# Nanobody mutations against UPF0235 protein AJ81_00340

The target is UPF0235 protein AJ81_00340 from Thermotogaceae.

Target sequence: MARVRIKVNPGARHESIEVMGDGTIKVGVTAPAVEGKANDAVCELLAKRLSLRKSDVKIVAGKTSKLKQMELPLSLEEIYRRLNRPPESRVVK

Starting nanobody, numbered sequentially along the chain: QLQLVESGGGLVQAGGSMRLSCAASRNIKYYVLGWHRQAPGKQRELVAKILFDLTTYADSVKGRFTISRDNTKNTVYLQMNSLKVEDTAVYYCAAVDLTTGEKYWGQGTQVTVSS

A model of the two together, with the target as the first chain:
Amino acid sequence: MARVRIKVNPGARHESIEVMGDGTIKVGVTAPAVEGKANDAVCELLAKRLSLRKSDVKIVAGKTSKLKQMELPLSLEEIYRRLNRPPESRVVK
Amino acid sequence: QLQLVESGGGLVQAGGSMRLSCAASRNIKYYVLGWHRQAPGKQRELVAKILFDLTTYADSVKGRFTISRDNTKNTVYLQMNSLKVEDTAVYYCAAVDLTTGEKYWGQGTQVTVSS
Repeated sequence: MARVRIKVNPGARHESIEVMGDGTIKVGVTAPAVEGKANDAVCELLAKRLSLRKSDVKIVAGKTSKLKQMELPLSLEEIYRRLNRPPESRVVK
Repeated sequence: QLQLVESGGGLVQAGGSMRLSCAASRNIKYYVLGWHRQAPGKQRELVAKILFDLTTYADSVKGRFTISRDNTKNTVYLQMNSLKVEDTAVYYCAAVDLTTGEKYWGQGTQVTVSS
């Protein structure tokens, strides 16, 4: 289990995940800045990006703040490796 | 609590190369490590940073500078090639604790590129 620093950008035009210069993971979600909804969208987006189940992604601090801590069932190194990998090749349908 | 000490700066002719070192007082594995520079009368700017194997460079140094780290020596390096007069600055080592966000700076080392 590892804890990471998250900065949430609610109400964004597009979903996004960006590693900031200080290692903070900036997460943009289209959900509004209404607690619960933005938090759920962040967990869902991170779980998908990191190939985790949503139930494995937990906000452990800062639930009412744009600056949050999240707990993930991965090492810190593995988290940042997965965030750096390009999206997997899509199977052409 | 983390101490950073730069070395390797000095005078070099344009077109030349130089390698900066930054020795850390403890293990650097879980830090964002970087080099910044400040020319006289200008704001300090990011030059390069490294997080695990992820590197980022300022556009002005891409292809000329390489950041690297040696975790066994607790040291981060900046290899500077094809130096230009505009690269003249004080170069600072920086570290950010990945878990806490705490920031640390070295004292700086002068790099002077003469034409």

All structures and binding outcomes here are computed, and none has been tested by experiment.

## CDR1 and CDR2 at the target's helical surface

What happens when binder lysine 29, in CDR1, is mutated to serine?

Result: The mutation is predicted to be neutral. Lys29 only grazes target Glu77, and Ser29 makes no lasting contact, so there seems to be little to lose. Binder Leu98 also leaves target Leu76. The starting nanobody remains the parent sequence, the best so far, on which the next design is built.

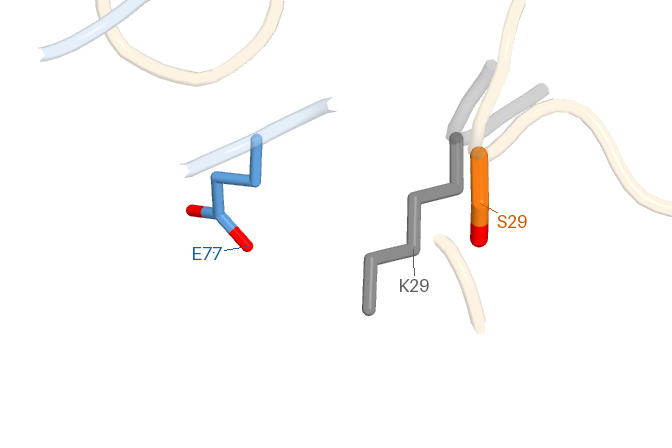
Lysine 29 to serine near target Glu77, with the old side chain in gray, the new one in orange and the target in blue. In every panel, a dashed line is a polar contact in that particular model; some don't hold up in repeat predictions, and the text doesn't count them.

What does leucine 51 to isoleucine do in the binder's CDR2?

Result: Predicted binding is about the same, and the parent sequence stays. Both isomers rest against Tyr80 in a target helix, which suggests that either can supply this hydrophobic contact. Binder Leu98 loses touch with target Gly23 and Leu76 at no evident cost.

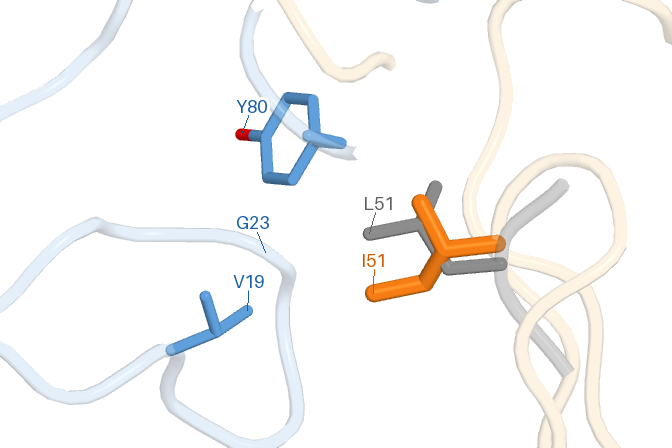
Leucine 51 to isoleucine, with target Val19, Gly23 and Tyr80.

How does the design fare with leucine 54 to methionine, also in CDR2?

Result: The mutation is predicted to be beneficial, and Met54 enters the parent sequence. Leu54 lies against target Asn84, while Met54 reaches both Asn84 and Tyr80. Its longer, flexible side chain may help by covering part of the aromatic ring.

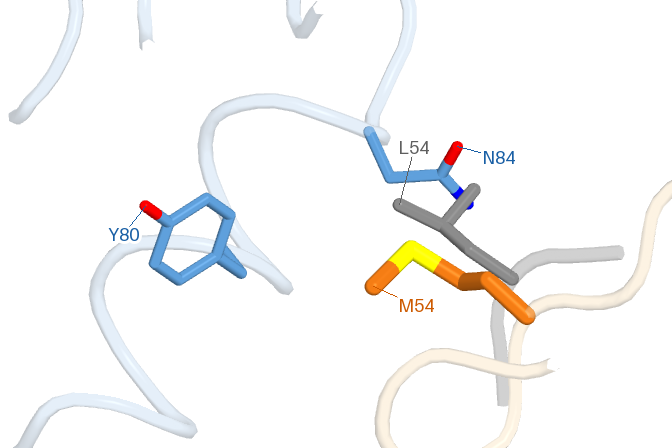
Leucine 54 to methionine, with target Tyr80 and Asn84.

What if CDR2 takes leucine 51 to asparagine, phenylalanine 52 to tyrosine and methionine 54 to leucine together?

Result: Predicted binding is far weaker, and the design is dropped. In the parent sequence all three residues touch target Tyr80, with Phe52 also covering target Leu76 and Glu77, and Met54 meeting Asn84. The variant cannot be placed reliably on the target. Added polarity in a hydrophobic patch is a plausible cause, but no single mutation can be blamed.

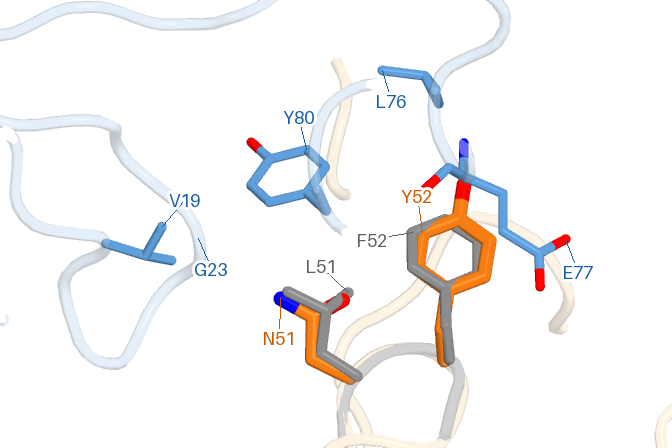
Phenylalanine 52 to tyrosine and leucine 51 to asparagine, laid onto the parent's pose beside target Val19, Gly23, Leu76, Glu77 and Tyr80.

What is the effect of phenylalanine 52 to arginine on its own?

Result: This is predicted to be strongly deleterious, so the binder keeps Phe52. Its ring spans target Leu76, Glu77 and Tyr80, whereas the arginine design has no dependable binding mode. Arginine could in principle pair with the glutamate, but it appears to be a poor substitute for a flat, nonpolar surface.

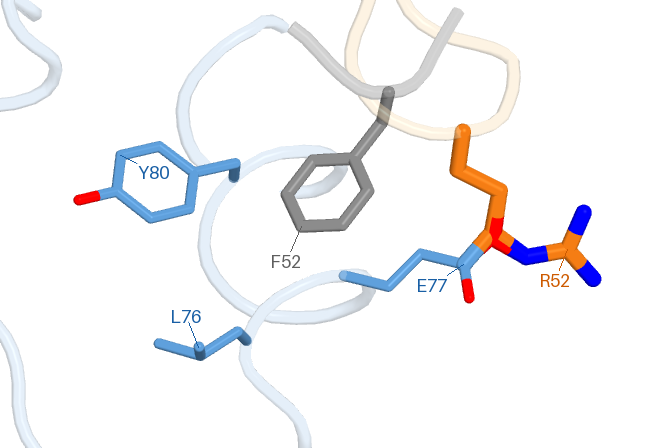
Phenylalanine 52 to arginine, with target Leu76, Glu77 and Tyr80.

What comes of combining tyrosine 30 to aspartate in CDR1, methionine 54 to isoleucine in CDR2 and threonine 99 to leucine in CDR3?

Result: Predicted binding is stronger, and all three mutations join the parent sequence. Asp30 sits against target Leu76 as Tyr30 did, and Ile54 keeps the contacts with target Tyr80 and Asn84. Like Thr99, Leu99 brushes target Arg3, Arg5 and Gln69, but neither it nor binder Leu98 now meets Leu76. These contacts do not explain the gain or single out a mutation.

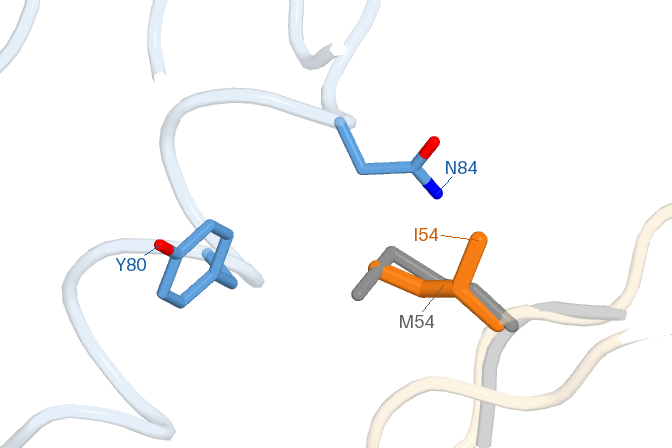
Methionine 54 to isoleucine, with target Tyr80 and Asn84.

How does the binder respond to phenylalanine 52 to glycine?

Result: Binding is predicted to be much weaker, and Phe52 stays. Glycine has no side chain to lay across target Leu76, Glu77 and Tyr80, and no trustworthy complex emerges. The ring itself therefore seems to anchor CDR2, though added backbone flexibility may also contribute to the loss.

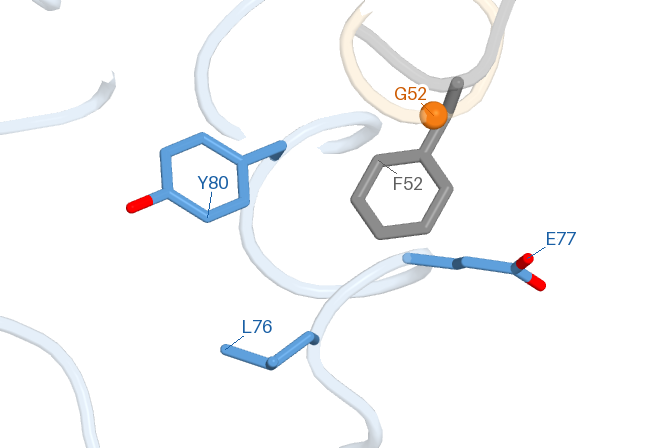
Phenylalanine 52 to glycine, with target Leu76, Glu77 and Tyr80.

## CDR3 and the neighbouring loops

What follows from leucine 98 to isoleucine in CDR3?

Result: The mutation is predicted to be deleterious and is not kept. Both residues form a backbone hydrogen bond to Arg5 in a target strand, but Leu98 presses against target Tyr80 while Ile98 meets Leu76 instead. Branching nearer the backbone may fit this space less well.

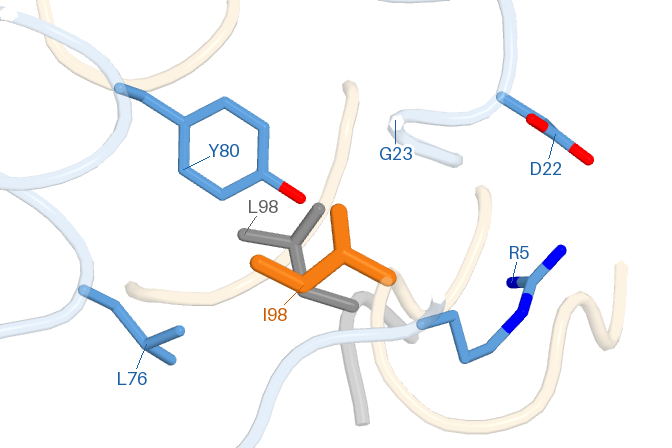
Leucine 98 to isoleucine, with target Arg5, Asp22, Gly23, Leu76 and Tyr80.

Back in CDR2, what does leucine 51 to valine do?

Result: Predicted binding falls sharply, and the parent sequence keeps Leu51. Valine still touches target Tyr80, so the contacts alone do not account for the drop. Since isoleucine is tolerated in the starting nanobody, valine may be one carbon too small to fill the space.

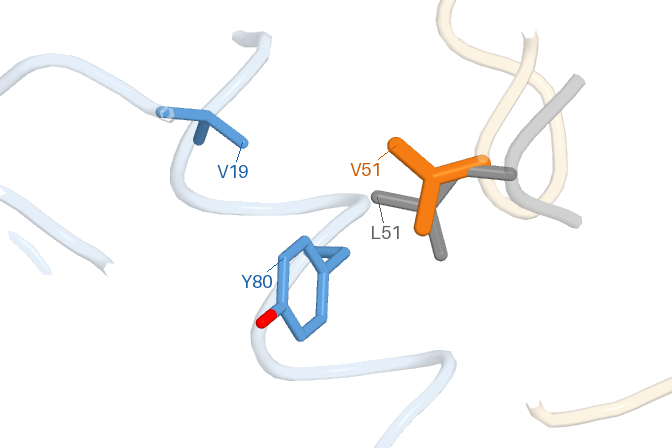
Leucine 51 to valine, with target Val19 and Tyr80.

What about valine 32 to leucine in CDR1?

Result: The change is predicted to be neutral, and Val32 stays. Either residue rests on Asp22 in a target loop. Binder Lys49 swaps its packing against target Gly21 for a hydrogen bond to that residue's backbone, and binder Leu99 settles onto target Arg3 and Gln69. Meanwhile binder Val96 leaves Asp22, and Leu98 loses its backbone bond to target Arg5. The gains and losses may cancel.

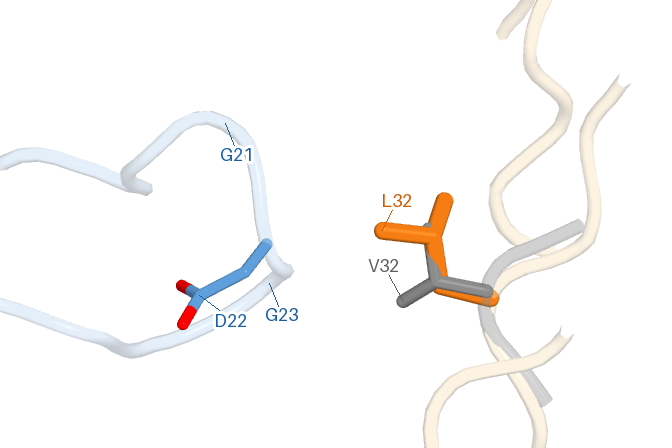
Valine 32 to leucine, with target Gly21, Asp22 and Gly23.

How does leucine 98 to aspartate affect the design?

Result: It is predicted to be highly deleterious and is discarded. Binder Leu98 bonds to target Arg5 through its backbone and leans on target Tyr80, while the aspartate design cannot be positioned with confidence. Even with an arginine nearby, a charged group is probably costly to bury against the tyrosine ring.

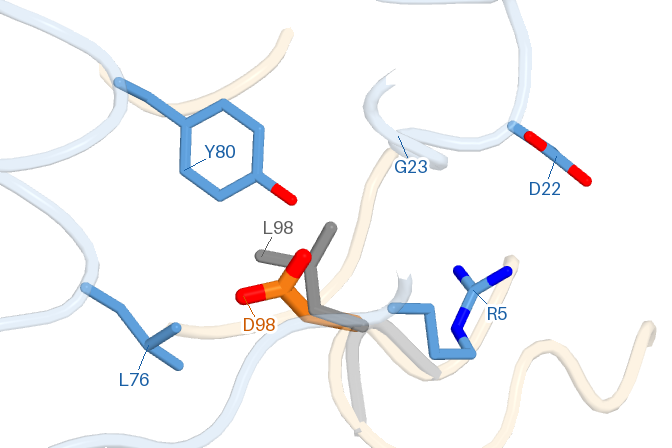
Leucine 98 to aspartate, laid onto the parent's pose beside target Arg5, Asp22, Gly23, Leu76 and Tyr80.

What happens with lysine 29 to asparagine in CDR1?

Result: Predicted binding is weaker, so Lys29 remains. Neither residue holds a steady contact with the target in this background, and binder Leu99 gains packing against target Arg3 and Gln69. The contacts leave the loss unexplained.

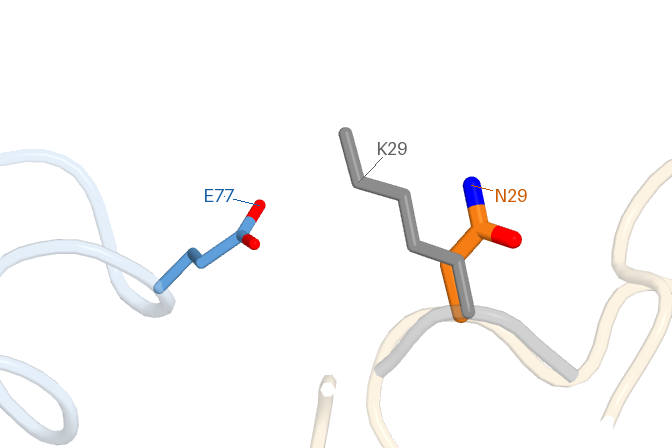
Lysine 29 to asparagine, with target Glu77.

What does leucine 99 to threonine, the starting residue at this CDR3 position, do?

Result: The mutation is predicted to be beneficial, and Thr99 returns to the parent sequence. Leu99 only skims target Arg3, Arg5 and Gln69, whereas Thr99 makes a backbone hydrogen bond to Gln69. Binder Lys29 also gains a salt bridge with target Glu77. A small polar residue may let the loop settle against these polar strands. By inference, the earlier triple mutant owes its gain to Asp30, Ile54 or both.

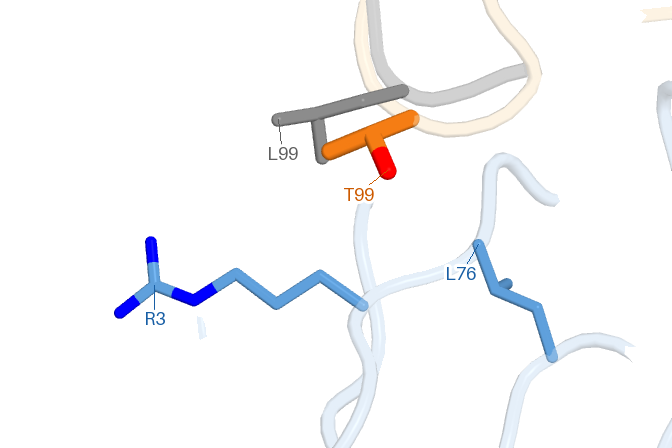
Leucine 99 to threonine, with target Arg3 and Leu76.

## CDR1 beside target Leu76

What is the effect of aspartate 30 to glycine in the binder?

Result: Binding is predicted to weaken, and Asp30 is retained. Asp30 lies against target Leu76, which glycine hardly reaches, and the salt bridge from binder Lys29 to target Glu77 disappears. Binder Leu98 gains contact with Leu76, and Thr99 bonds to the backbone of target Arg3, but these apparently do not compensate.

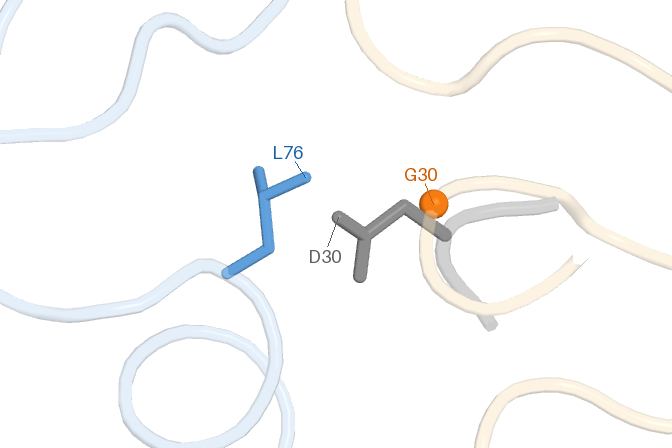
Aspartate 30 to glycine, with target Leu76.

And what of aspartate 30 to leucine?

Result: The prediction is strongly deleterious, leaving the parent sequence unchanged. Leu30 still meets target Leu76, but binder Thr99 loses its backbone bond to target Gln69. A hydrophobic neighbour does not always call for a hydrophobic partner. Aspartate may instead support a favorable loop shape, though the contacts do not establish this.

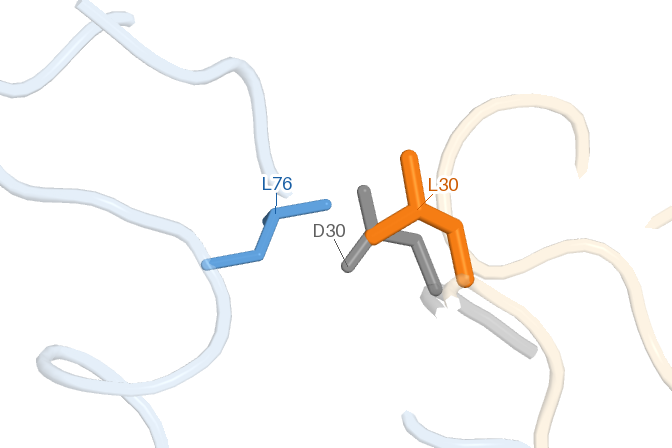
Aspartate 30 to leucine, with target Leu76.

## The loops around target Tyr80

How does a design fare with leucine 51 to methionine in CDR2, plus leucine 98 to methionine and glycine 101 to tryptophan in CDR3?

Result: Predicted binding is far weaker, and none of the mutations is kept. Both methionines preserve contact with target Tyr80, which binder Ile54 now also touches. Trp101 lies on target Arg5 and Asp22, where Gly101 only grazes Arg5. However, binder Asp97 and residue 98 lose their backbone bonds to Arg5, as does Thr99 to target Gln69. The added bulk may displace CDR3, but the three effects cannot be separated.

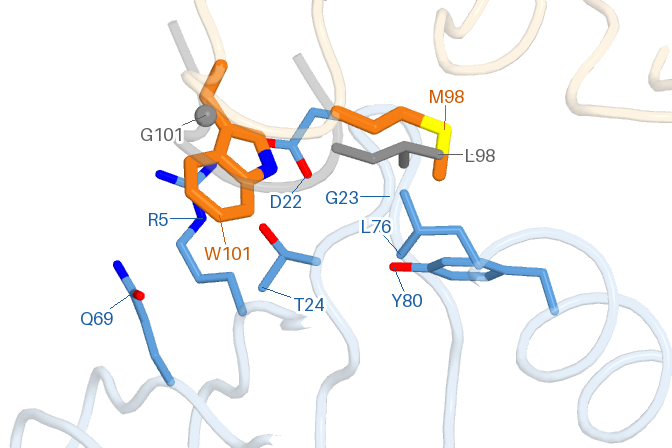
Leucine 98 to methionine and glycine 101 to tryptophan, with target residues including Arg5, Asp22, Gln69 and Tyr80.

What does phenylalanine 52 to tryptophan do in CDR2?

Result: A large loss of binding is predicted, so Phe52 stays. The phenyl ring fits against target Leu76, Glu77 and Tyr80, but the tryptophan design yields no reliable arrangement. Aromatic character alone seems insufficient, and the indole may be too large.

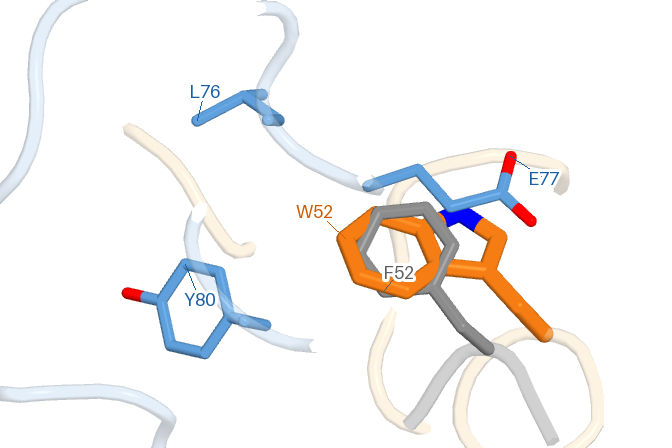
Phenylalanine 52 to tryptophan, with target Leu76, Glu77 and Tyr80.

What if the binder combines lysine 29 to arginine, leucine 51 to proline and phenylalanine 52 to tyrosine?

Result: Together they are predicted to be strongly deleterious, and the parent sequence stands. Tyr52 keeps the contacts with target Leu76, Glu77 and Tyr80, but Arg29 lacks the salt bridge to Glu77, and Pro51 loses Tyr80. Although binder Ile54 picks up Tyr80, the backbone bonds from binder Asp97 and Thr99 to target Arg5 and Gln69 vanish. Proline may distort CDR2, but its role is not isolated.

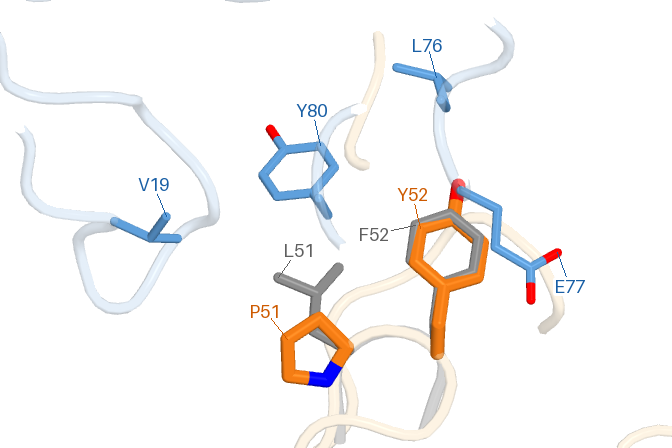
Phenylalanine 52 to tyrosine and leucine 51 to proline, with target Val19, Leu76, Glu77 and Tyr80.

## The whole interface

The best design overall differs from the start by tyrosine 30 to aspartate and leucine 54 to isoleucine, and its predicted binding is far stronger, with a confidently modelled interface.

Final sequence: QLQLVESGGGLVQAGGSMRLSCAASRNIKDYVLGWHRQAPGKQRELVAKILFDITTYADSVKGRFTISRDNTKNTVYLQMNSLKVEDTAVYYCAAVDLTTGEKYWGQGTQVTVSS

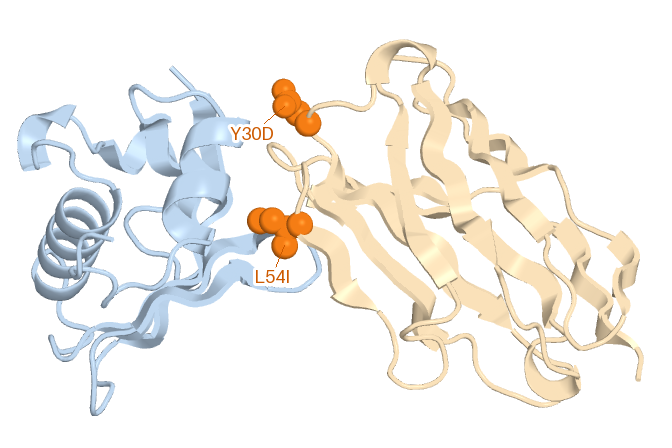
The final complex, with the target in pale blue, the binder in pale orange and the side chains that differ from the start as orange spheres.

Against the target's helical Leu76, Glu77 and Tyr80, the predictions favor closely sized hydrophobic residues. Binder position 52 does best with phenylalanine: arginine, glycine and tryptophan are each very costly, and tyrosine appears only in combinations. Position 51 accepts leucine or isoleucine but not valine, and position 98 prefers leucine to isoleucine and especially to aspartate. At position 54, beside target Asn84, methionine improves on leucine, and isoleucine is part of the best design.

Around this patch, the predictions favor binder Asp30 over glycine or leucine, and Thr99 over leucine. Binder Lys29 can pair with target Glu77, although serine is neutral in a background without that bridge. Binder Val32, Lys49 and Val96 cover the target loop at Gly21 and Asp22, with leucine also tolerated at position 32. Finally, the predictions favor a CDR3 whose backbone at residues 97 to 99 bonds to target Arg5 and Gln69. Several designs with much weaker predicted binding lose some of these bonds, so changes likely to displace that loop are best avoided.